The chemical problem at this site is one of mixed character: exposed hydrophobic side chains lie among charged residues and backbone polar groups, and a binder has to cover the former while leaving the latter with hydrogen-bond partners or water. The target is a DUF3006 domain-containing protein from Rossellomorea, and the binder is an antibody Fv. All structures and binding outcomes here are computed, and none has been measured.

Target sequence: MNSGKYTVDQIENGIALLLWREEEEVRKELPVSMFPFKVKEGDIIKVINSGGELKFTQLKEETEAARKKADDLLNKLINKNK

Starting Fv: VH: EVQLVESGGGLVQPGGSLRLSCAASGFFIYLDVIHWVRQAPGKGLEWVASIMPSLDVTSYADSVKGRFTISADTSKNTAYLQMNSLRAEDTAVYYCARQEPDTSSDPGSFRFYWGQGTLVTVSS VL: DIQMTQSPSSLSASVGDRVTITCRASQSTNGPVAWYQQKPGKAPKLLIYSTSNLESGVPSRFSGSRSGTDFTLTISSLQPEDFATYYCQQEGILRLTFGQGTKVEIK

Backbone model:
């Protein structure tokens, strides 16, 4: 698992699908309960892999920015189809 | 029932190799963390290596890096510890341990399950 | 590379005594701690996980707590079956750190 930023793409049956933000074809699965914090879809998580030792950090400001960007795009698509 | 059964221990000469197995039942190892922990005679517990198959991540204690390799075969629900270049100080009972996330508690809570251990003796 | 300092290394006690065992994590470490009981020839048995949560089937005389970097296992009234070695373990993902153990012996 590469260090870097991951998006929580989906959560199904307590399993999170993480997409590596550098290359989204890199996908990882782990139980949501493995995180030291609660996660939800759309969250951006920083992973530090130090020789196999993993540290997870929530990136709350980046998560909010990404959600705002997604909402703005959706609103543009809705208005285009009106 | 959750069970972990270690095997493959034995007597080996210094510089030799052994492969330990940890056969798991009652759960699937793909989403869990599996650890090897050893205990030398009369000594405490020492973490050796870990694997999480779903993340394709392994980690090792400094004392074994470059000599030991942890792996998993999810089709056989089994983890392995390949031990090369064995030294007398590697003599220990080797335990396999499962780290399961505890969904009934706060985030980052885990339960641990242990096998009965397998003895590795490195002696001339 | 030991990051958990467990004390005392041994203690003598009588049945009915209150027993306290301490693990000190490095000051940079804030993760939860597990406590194990181990009897000779047996694998470690989980007692406490996530610092203060009692494992299923473990008697209520066992409890865990934290103050800063100090983690404590308490046995409120020692029983004959409690004479064993106790270990603390700092829980990590893909790494574990154990204290050196505390042997609890009959006085």
């Amino acid at each position: 698992m590469n260090s870097g930023k991951y998006t929580v793409d989906q959560i199904e049956n307590g399993i999170a699908l993480l997409l590596w933000r550098e290359e989204e074809e890199v996908r990882k699965e782990l139980p949501v309960s493995m995180f030291p914090f609660k996660v939800k879809e759309g969250d951006i998580i920083k992973v530090i892999n130090s020789g196999g030792e993993l540290k997870f950090t929530q990136l709350k400001e980046e998560t909010e920015a990404a959600r705002k960007k997604a909402d703005d795009l959706l609103n543009k698509l809705i208005n285009k189809n009106k | 029932e959750v069970q972990l059964v270690e095997s493959g221990g034995g007597l080996v000469q210094p510089g030799g190799s052994l492969r330990l197995s940890c056969a798991a039942s009652g759960f699937f190892i793909y989403l869990d963390v599996i650890h090897w922990v050893r205990q030398a005679p009369g000594k405490g517990l020492e973490w050796v290596a870990s694997i999480m198959p779903s993340l394709d991540v392994t980690s090792y204690a400094d004392s074994v890096k470059g000599r030991f390799t942890i792996s998993a075969d999810t089709s056989k629900n089994t983890a392995y510890l390949q031990m090369n270049s064995l030294r007398a100080e590697d003599t220990a009972v080797y335990y396999c341990a499962r780290q399961e996330p505890d969904t009934s508690s706060d985030p980052g809570s885990f339960r641990f399950y242990w096998g009965q251990g397998t003895l590795v003796t490195v002696s001339s | 590379d030991i990051q958990m300092t467990q004390s005392p290394s041994s203690l003598s006690a009588s049945v009915g005594d209150r027993v306290t065992i301490t693990c000190r994590a490095s000051q940079s470490t804030n993760g939860p701690v597990a406590w194990y009981q181990q009897k000779p020839g047996k694998a470690p048995k989980l007692l406490i996980y996530s610092t203060s949560n009692l494992e299923s089937g473990v008697p209520s005389r066992f409890s865990g707590s934290r103050s800063g970097t100090d983690f404590t296992l308490t046995i409120s009234s020692l029983q004959p079956e409690d004479f064993a070695t106790y270990y603390c373990q700092q829980e990590g993902i893909l790494r574990l750190t154990f204290g050196q153990g505390t042997k609890v012996e009959i006085k």

Heavy- and light-chain residues carry the prefixes H: and L: and are numbered sequentially along each chain, while target residues have no prefix. In the starting model, CDR-H1 meets I15, E29 and P31, and CDR-H2 lies along M1, K28 to L30 and G52. CDR-H3 covers P31, helical M34 and the loop from P36 to K38, and CDR-L3 reaches M34, G52, L54 and F56. This design is the current lead, and each trial is built on and compared with the lead of the moment.

Trial 1 is H:L55→M + H:P107→K, and predicted binding is sharply reduced. H:L55, in CDR-H2, normally rests against M1, K28 and L30, with a backbone hydrogen bond to K28, while H:P107 in CDR-H3 lies over P36, F37 and K38. The variant cannot be placed reliably on the target. Methionine is more flexible than leucine, and lysine brings a positive charge near K38, so either could be responsible.

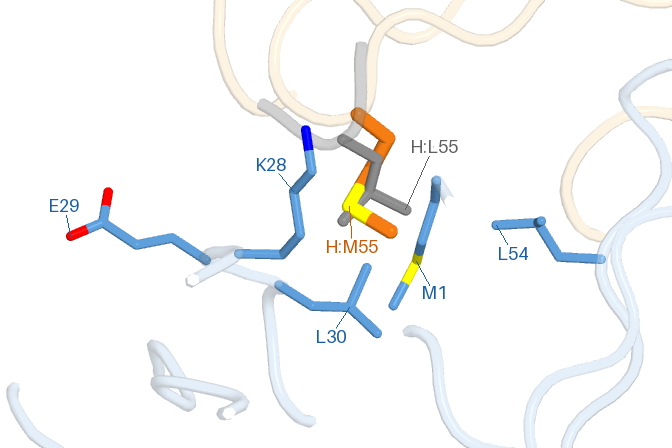
H:L55→M beside M1, K28 and L30, with the old side chain gray, the new one orange and target residues blue. Here and below, any dashes link polar atoms that lie close in one sampled model; only those that persist from model to model count as bonds in the text.

Trial 2, H:S104→T, comes out as a neutral change in the prediction. Neither serine nor threonine holds a steady target contact from this CDR-H3 position, so the added methyl group presumably has nothing to act on. The starting design remains the current lead.

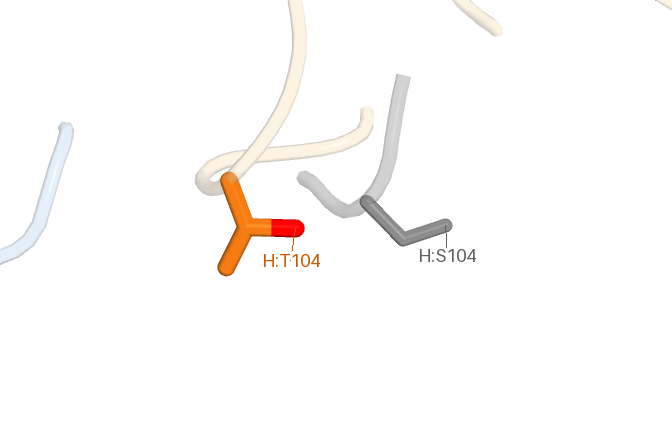
H:S104→T, with the old binder laid onto the new pose and no target residue close enough to draw.

In trial 3, H:Y30→M + H:L55→A + H:T58→L + H:F110→T appears strongly detrimental to modelled binding. Methionine cannot make the hydrogen bond from H:Y30 to E29, alanine shortens H:L55, and threonine removes the ring that H:F110 sets against M34. H:T58 only grazes G51 and G52. No dependable binding geometry emerges, and the losses cannot be separated.

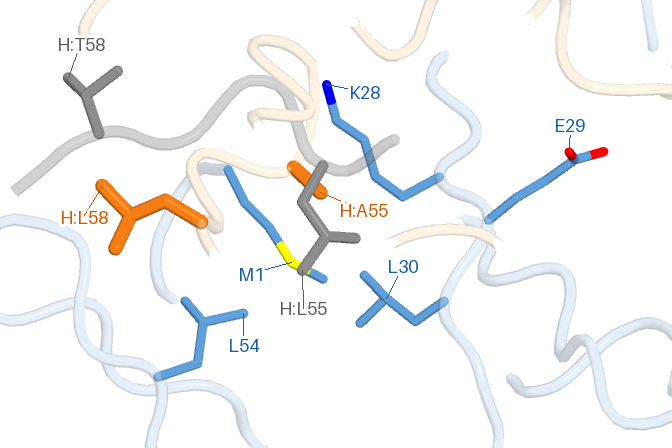
H:L55→A + H:T58→L, shown with M1, K28, L30 and L54.

Trial 4, H:Y30→Q + H:L55→G + H:P107→G + L:I93→S, probably binds far more loosely than the current lead, as modelled. Besides altering the partner of E29, it strips hydrophobic surface from three loops, including the CDR-L3 isoleucine that touches M34, L54 and F56. The glycines may also loosen their loops, and the model finds no convincing placement.

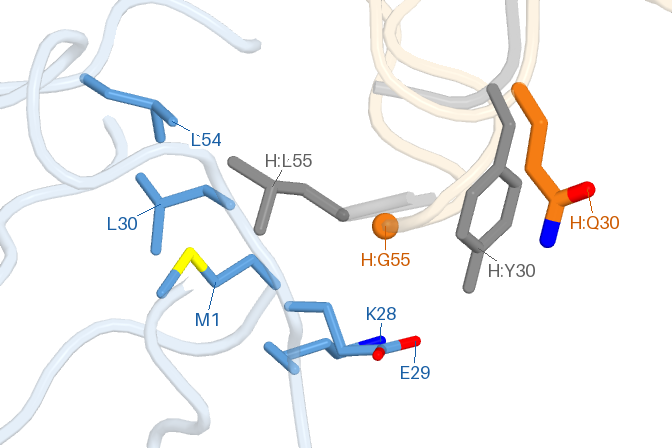
H:L55→G + H:Y30→Q, laid onto the earlier pose near M1, K28, E29 and L30.

Trial 5 is H:L55→G alone, after which the predicted affinity is much lower. Deleting this one side chain is enough to leave the complex undefined. The leucine probably anchors CDR-H2 against M1, L30 and the aliphatic stem of K28, although glycine's backbone freedom may add to the damage. This mutation could by itself account for trial 4.

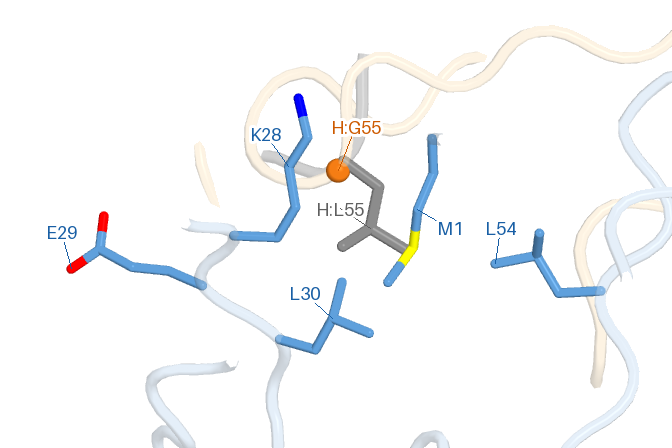
H:L55→G, shown with M1, K28 and L30.

Trial 6 assesses H:L31→V + H:P101→V + H:G108→S + L:L94→Y, whose computed binding is far weaker than that of the current lead. H:L31 spans I15, E29 and P31, H:P101 touches P31 and M34, H:G108 skirts S33 and F35, and L:L94 meets G52 and L54. Valine may fall short at H:31, or serine may crowd CDR-H3, but without a trustworthy structure these remain guesses.

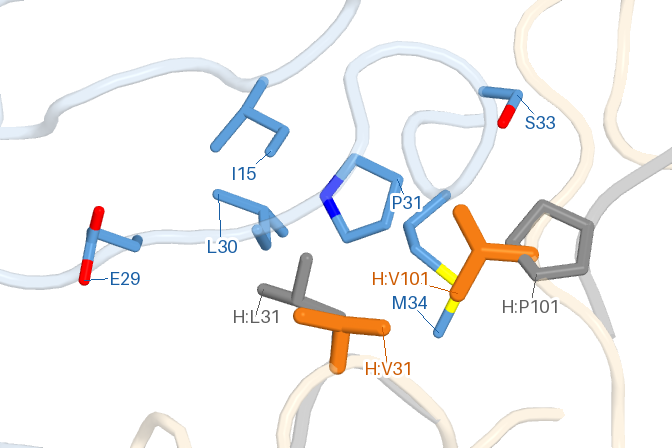
H:P101→V + H:L31→V, laid onto the earlier pose near I15, P31 and M34.

With H:D102→P + H:S109→L + L:I93→L + L:L94→F in trial 7, predicted binding is improved. H:D102 has no steady partner, whereas the proline leans on S33 and hydrogen-bonds to it through the backbone, perhaps because the ring steadies the loop. H:109 stays clear of the target. The CDR-L3 contacts narrow, L:L93 keeping M34 and L:F94 keeping L54. Elsewhere, H:D56 pairs its backbone with that of M1, H:Y30 and H:S54 settle against E29, and H:P107 leaves its target loop. No single mutation can be credited, and all four pass into the current lead.

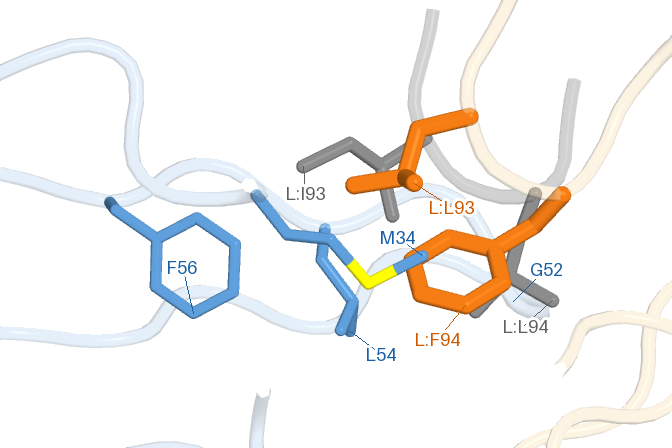
L:I93→L + L:L94→F, shown with M34, G52, L54 and F56.

Trial 8, H:S54→Y + H:L55→V + H:V57→N + H:S59→Y, is a major predicted setback. In the lead, H:S54 hydrogen-bonds to the E29 backbone and H:S59 sits against G52, close approaches that probably leave little room for tyrosine. Valine shortens H:L55, and asparagine puts an amide where H:V57 meets M1, G52 and L54. The variant has no well-defined binding mode.

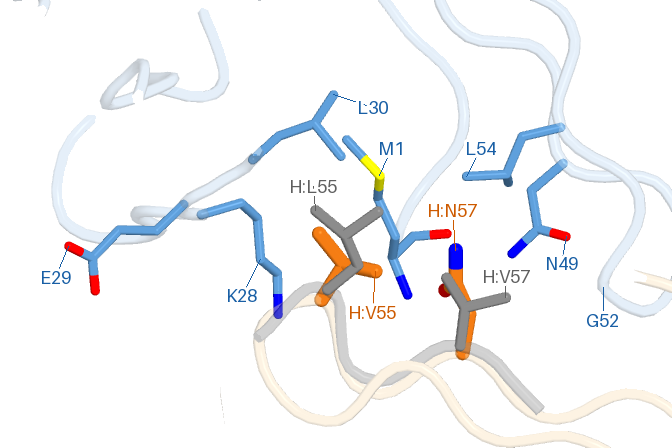
H:L55→V + H:V57→N, laid onto the earlier pose near M1, L30, G52 and L54.

In trial 9, H:Y30→K + H:L31→M + H:D56→E + H:V57→L appears very damaging to computed binding. The substitutions look mild: lysine might pair with E29, H:31 and H:57 stay hydrophobic, and H:56 binds M1 through its backbone. Yet the placement becomes uncertain. The old contacts do not say why, though shape may matter here as much as chemical class.

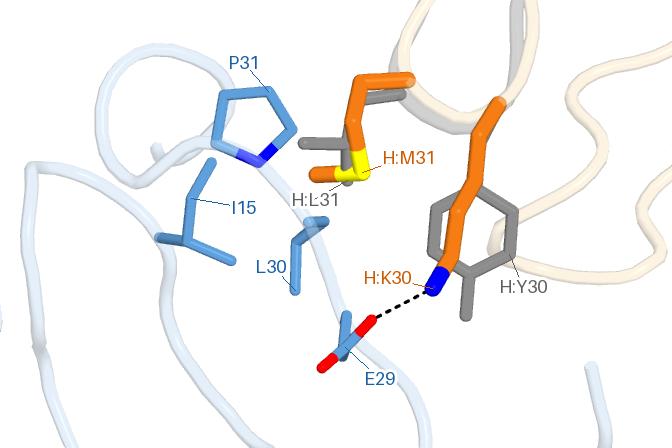
H:L31→M + H:Y30→K, shown with I15, E29 and P31.

Trial 10, H:L55→S + H:D56→G + H:P102→N + H:F110→Y, is modelled as probably much looser than the current lead. H:L55 and H:D56 both make backbone hydrogen bonds to M1, and a serine-glycine pair would make that turn floppier and less hydrophobic. The proline at S33 goes too, while H:F110 by now has no steady contact to lose. No credible complex is available to apportion the blame.

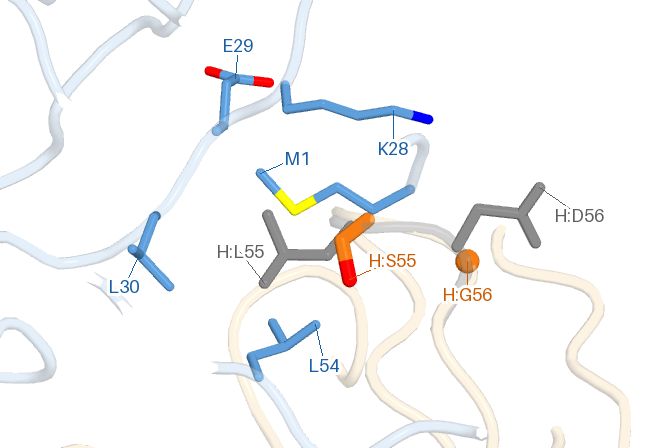
H:L55→S + H:D56→G, laid onto the earlier pose near M1, K28 and L30.

After H:L55→A + L:F94→M in trial 11, the expected affinity is lower. This time the complex can be read. Alanine still touches L30 but loses M1, backbone hydrogen bond included, and methionine trades L54 for G52. H:L31 slips off E29 and P31, and H:S59 off G52. A new salt bridge from H:D56 to K28 and a backbone pairing of H:S54 with E29 apparently cannot repay the lost hydrophobic contact.

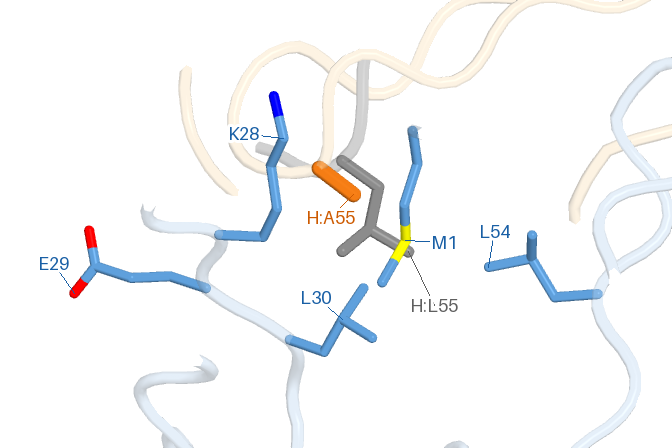
H:L55→A, shown with M1, K28 and L30.

Trial 12 assesses H:P101→F, and its predicted binding is stronger than that of the current lead. The partners remain P31 and M34, but an aromatic face stacks well on both proline and methionine and plausibly covers them more fully. L:L93 also reaches F56, while H:Y30 and H:S54 ease off E29 without losing their hydrogen bonds. As the only mutation, the phenylalanine earns the credit, and it is carried forward.

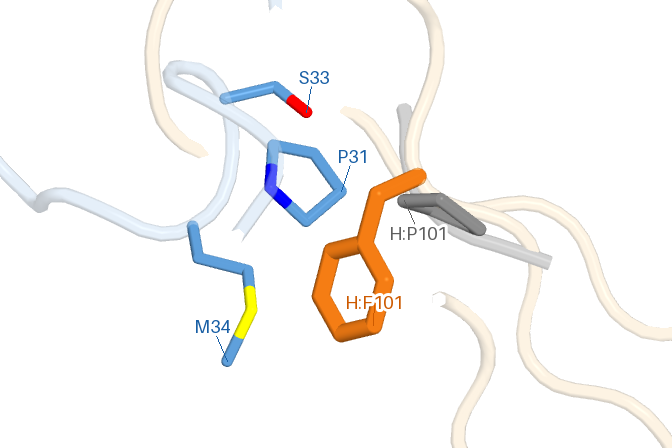
H:P101→F, shown with P31, S33 and M34.

With H:S104→T + L:R95→I in trial 13, modelled binding is improved. H:104 merely brushes V32 and S33 before and after. L:R95 lies against E53 without a salt bridge; isoleucine keeps that contact and adds a backbone hydrogen bond. L:L93 and L:F94 now also bond to E53 through their backbones, and H:S59 bonds to the G52 backbone as H:V57 lets go of that residue. The compact, β-branched side chain may let CDR-L3 present its backbone to the glutamate. Trial 2 points toward the isoleucine as the cause, though on a different background, and both mutations join the current lead.

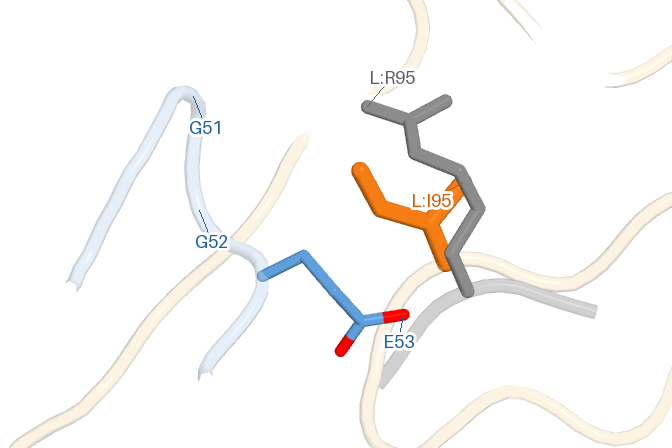
L:R95→I, shown with G51, G52 and E53.

Trial 14, H:Y30→E + H:F101→Y + H:D106→G + L:I95→L, amounts to a severe setback in the prediction. Glutamate would face E29 with a like charge, tyrosine adds a hydroxyl near P31 and M34, and leucine changes the branching beside E53. H:D106 only skims S33. Repulsion is an obvious suspect, but the variant's position is too uncertain to confirm it.

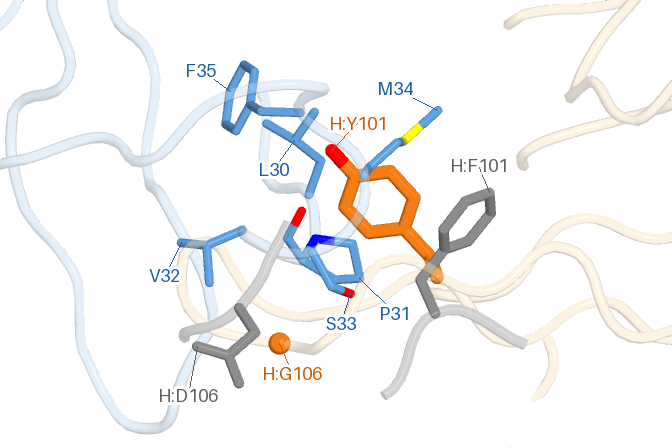
H:F101→Y + H:D106→G, laid onto the earlier pose near P31, S33 and M34.

In trial 15, H:T103→I + L:G31→K appears detrimental to predicted binding. H:T103 is marginal to N13 and G14, and isoleucine makes real contact with G14. The CDR-L1 lysine just reaches E53, which the glycine does not. H:V57 gains M1 and G52, but L:L93 and L:F94 lose their hydrogen bonds to E53, and L:L93 leaves L54. The lysine may distract the glutamate, or the isoleucine may tilt the Fv; either way, peripheral gains seem to cost better contacts.

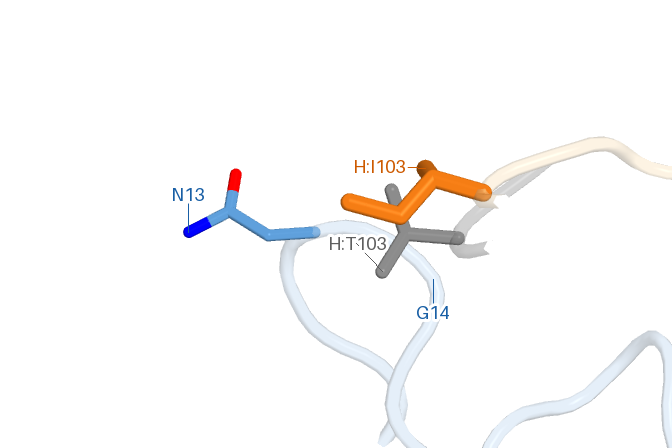
H:T103→I, shown with N13 and G14.

Trial 16, H:L31→A + H:L55→F + H:P102→F + L:F94→G, is computed to be probably far looser than the current lead. It trims the leucine over I15, E29 and P31 and deletes the ring against M34, E53 and L54. It also replaces the proline at S33 and puts a bulkier group where H:L55 now fits among M1, K28, L30 and M34. Cavities and crowding may both contribute, and no reliable structure results.

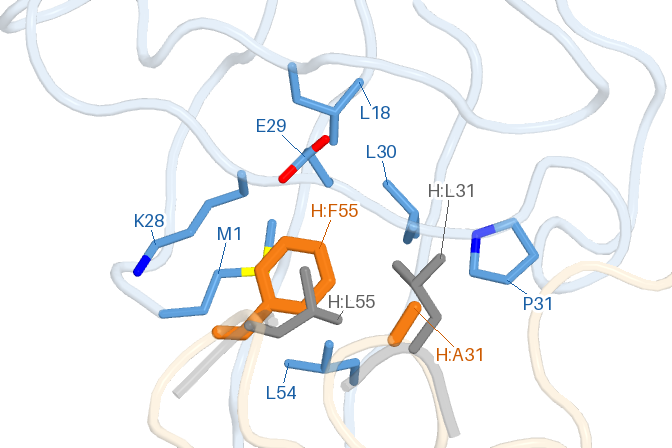
H:L55→F + H:L31→A, laid onto the earlier pose near M1, K28, L30 and P31.

The best design overall is the one from trial 13, carrying H:P101→F + H:D102→P + H:S104→T + H:S109→L + L:I93→L + L:L94→F + L:R95→I. Its interface is confidently modelled, and its predicted binding is far better than that of the start.

Final Fv: VH: EVQLVESGGGLVQPGGSLRLSCAASGFFIYLDVIHWVRQAPGKGLEWVASIMPSLDVTSYADSVKGRFTISADTSKNTAYLQMNSLRAEDTAVYYCARQEFPTTSDPGLFRFYWGQGTLVTVSS VL: DIQMTQSPSSLSASVGDRVTITCRASQSTNGPVAWYQQKPGKAPKLLIYSTSNLESGVPSRFSGSRSGTDFTLTISSLQPEDFATYYCQQEGLFILTFGQGTKVEIK

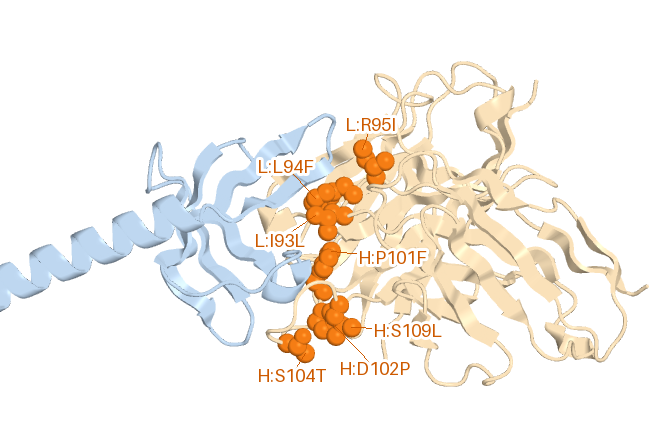
The whole final complex, with the target pale blue, the binder pale orange and side chains that differ from the start as orange spheres.

The predictions favor well-fitted hydrophobic side chains around M34. The firmest evidence is for leucine at H:55, among M1, K28, L30 and M34, and phenylalanine at H:101, over P31 and M34, since both positions are tested alone. Evidence from combined mutations supports H:L31 on I15 and P31, and L:L93 and L:F94 on M34 and L54, with the leucine extending to F56.

The favored polar contacts rely largely on backbone: H:L55 and H:D56 with M1, H:P102 and H:G108 with S33, and L:L93 through L:I95 with E53. Small serines at H:54 and H:59 suit the backbone of E29 and G52, and tyrosine at H:30 supplies a hydrogen bond to E29. H:104 accepts serine or threonine. The predictions disfavor shrinking the hydrophobic anchors, above all H:L55, and more tentatively crowding CDR-H2, placing an acid opposite E29, or adding contacts at the rim that disturb the hydrogen bonds to E53.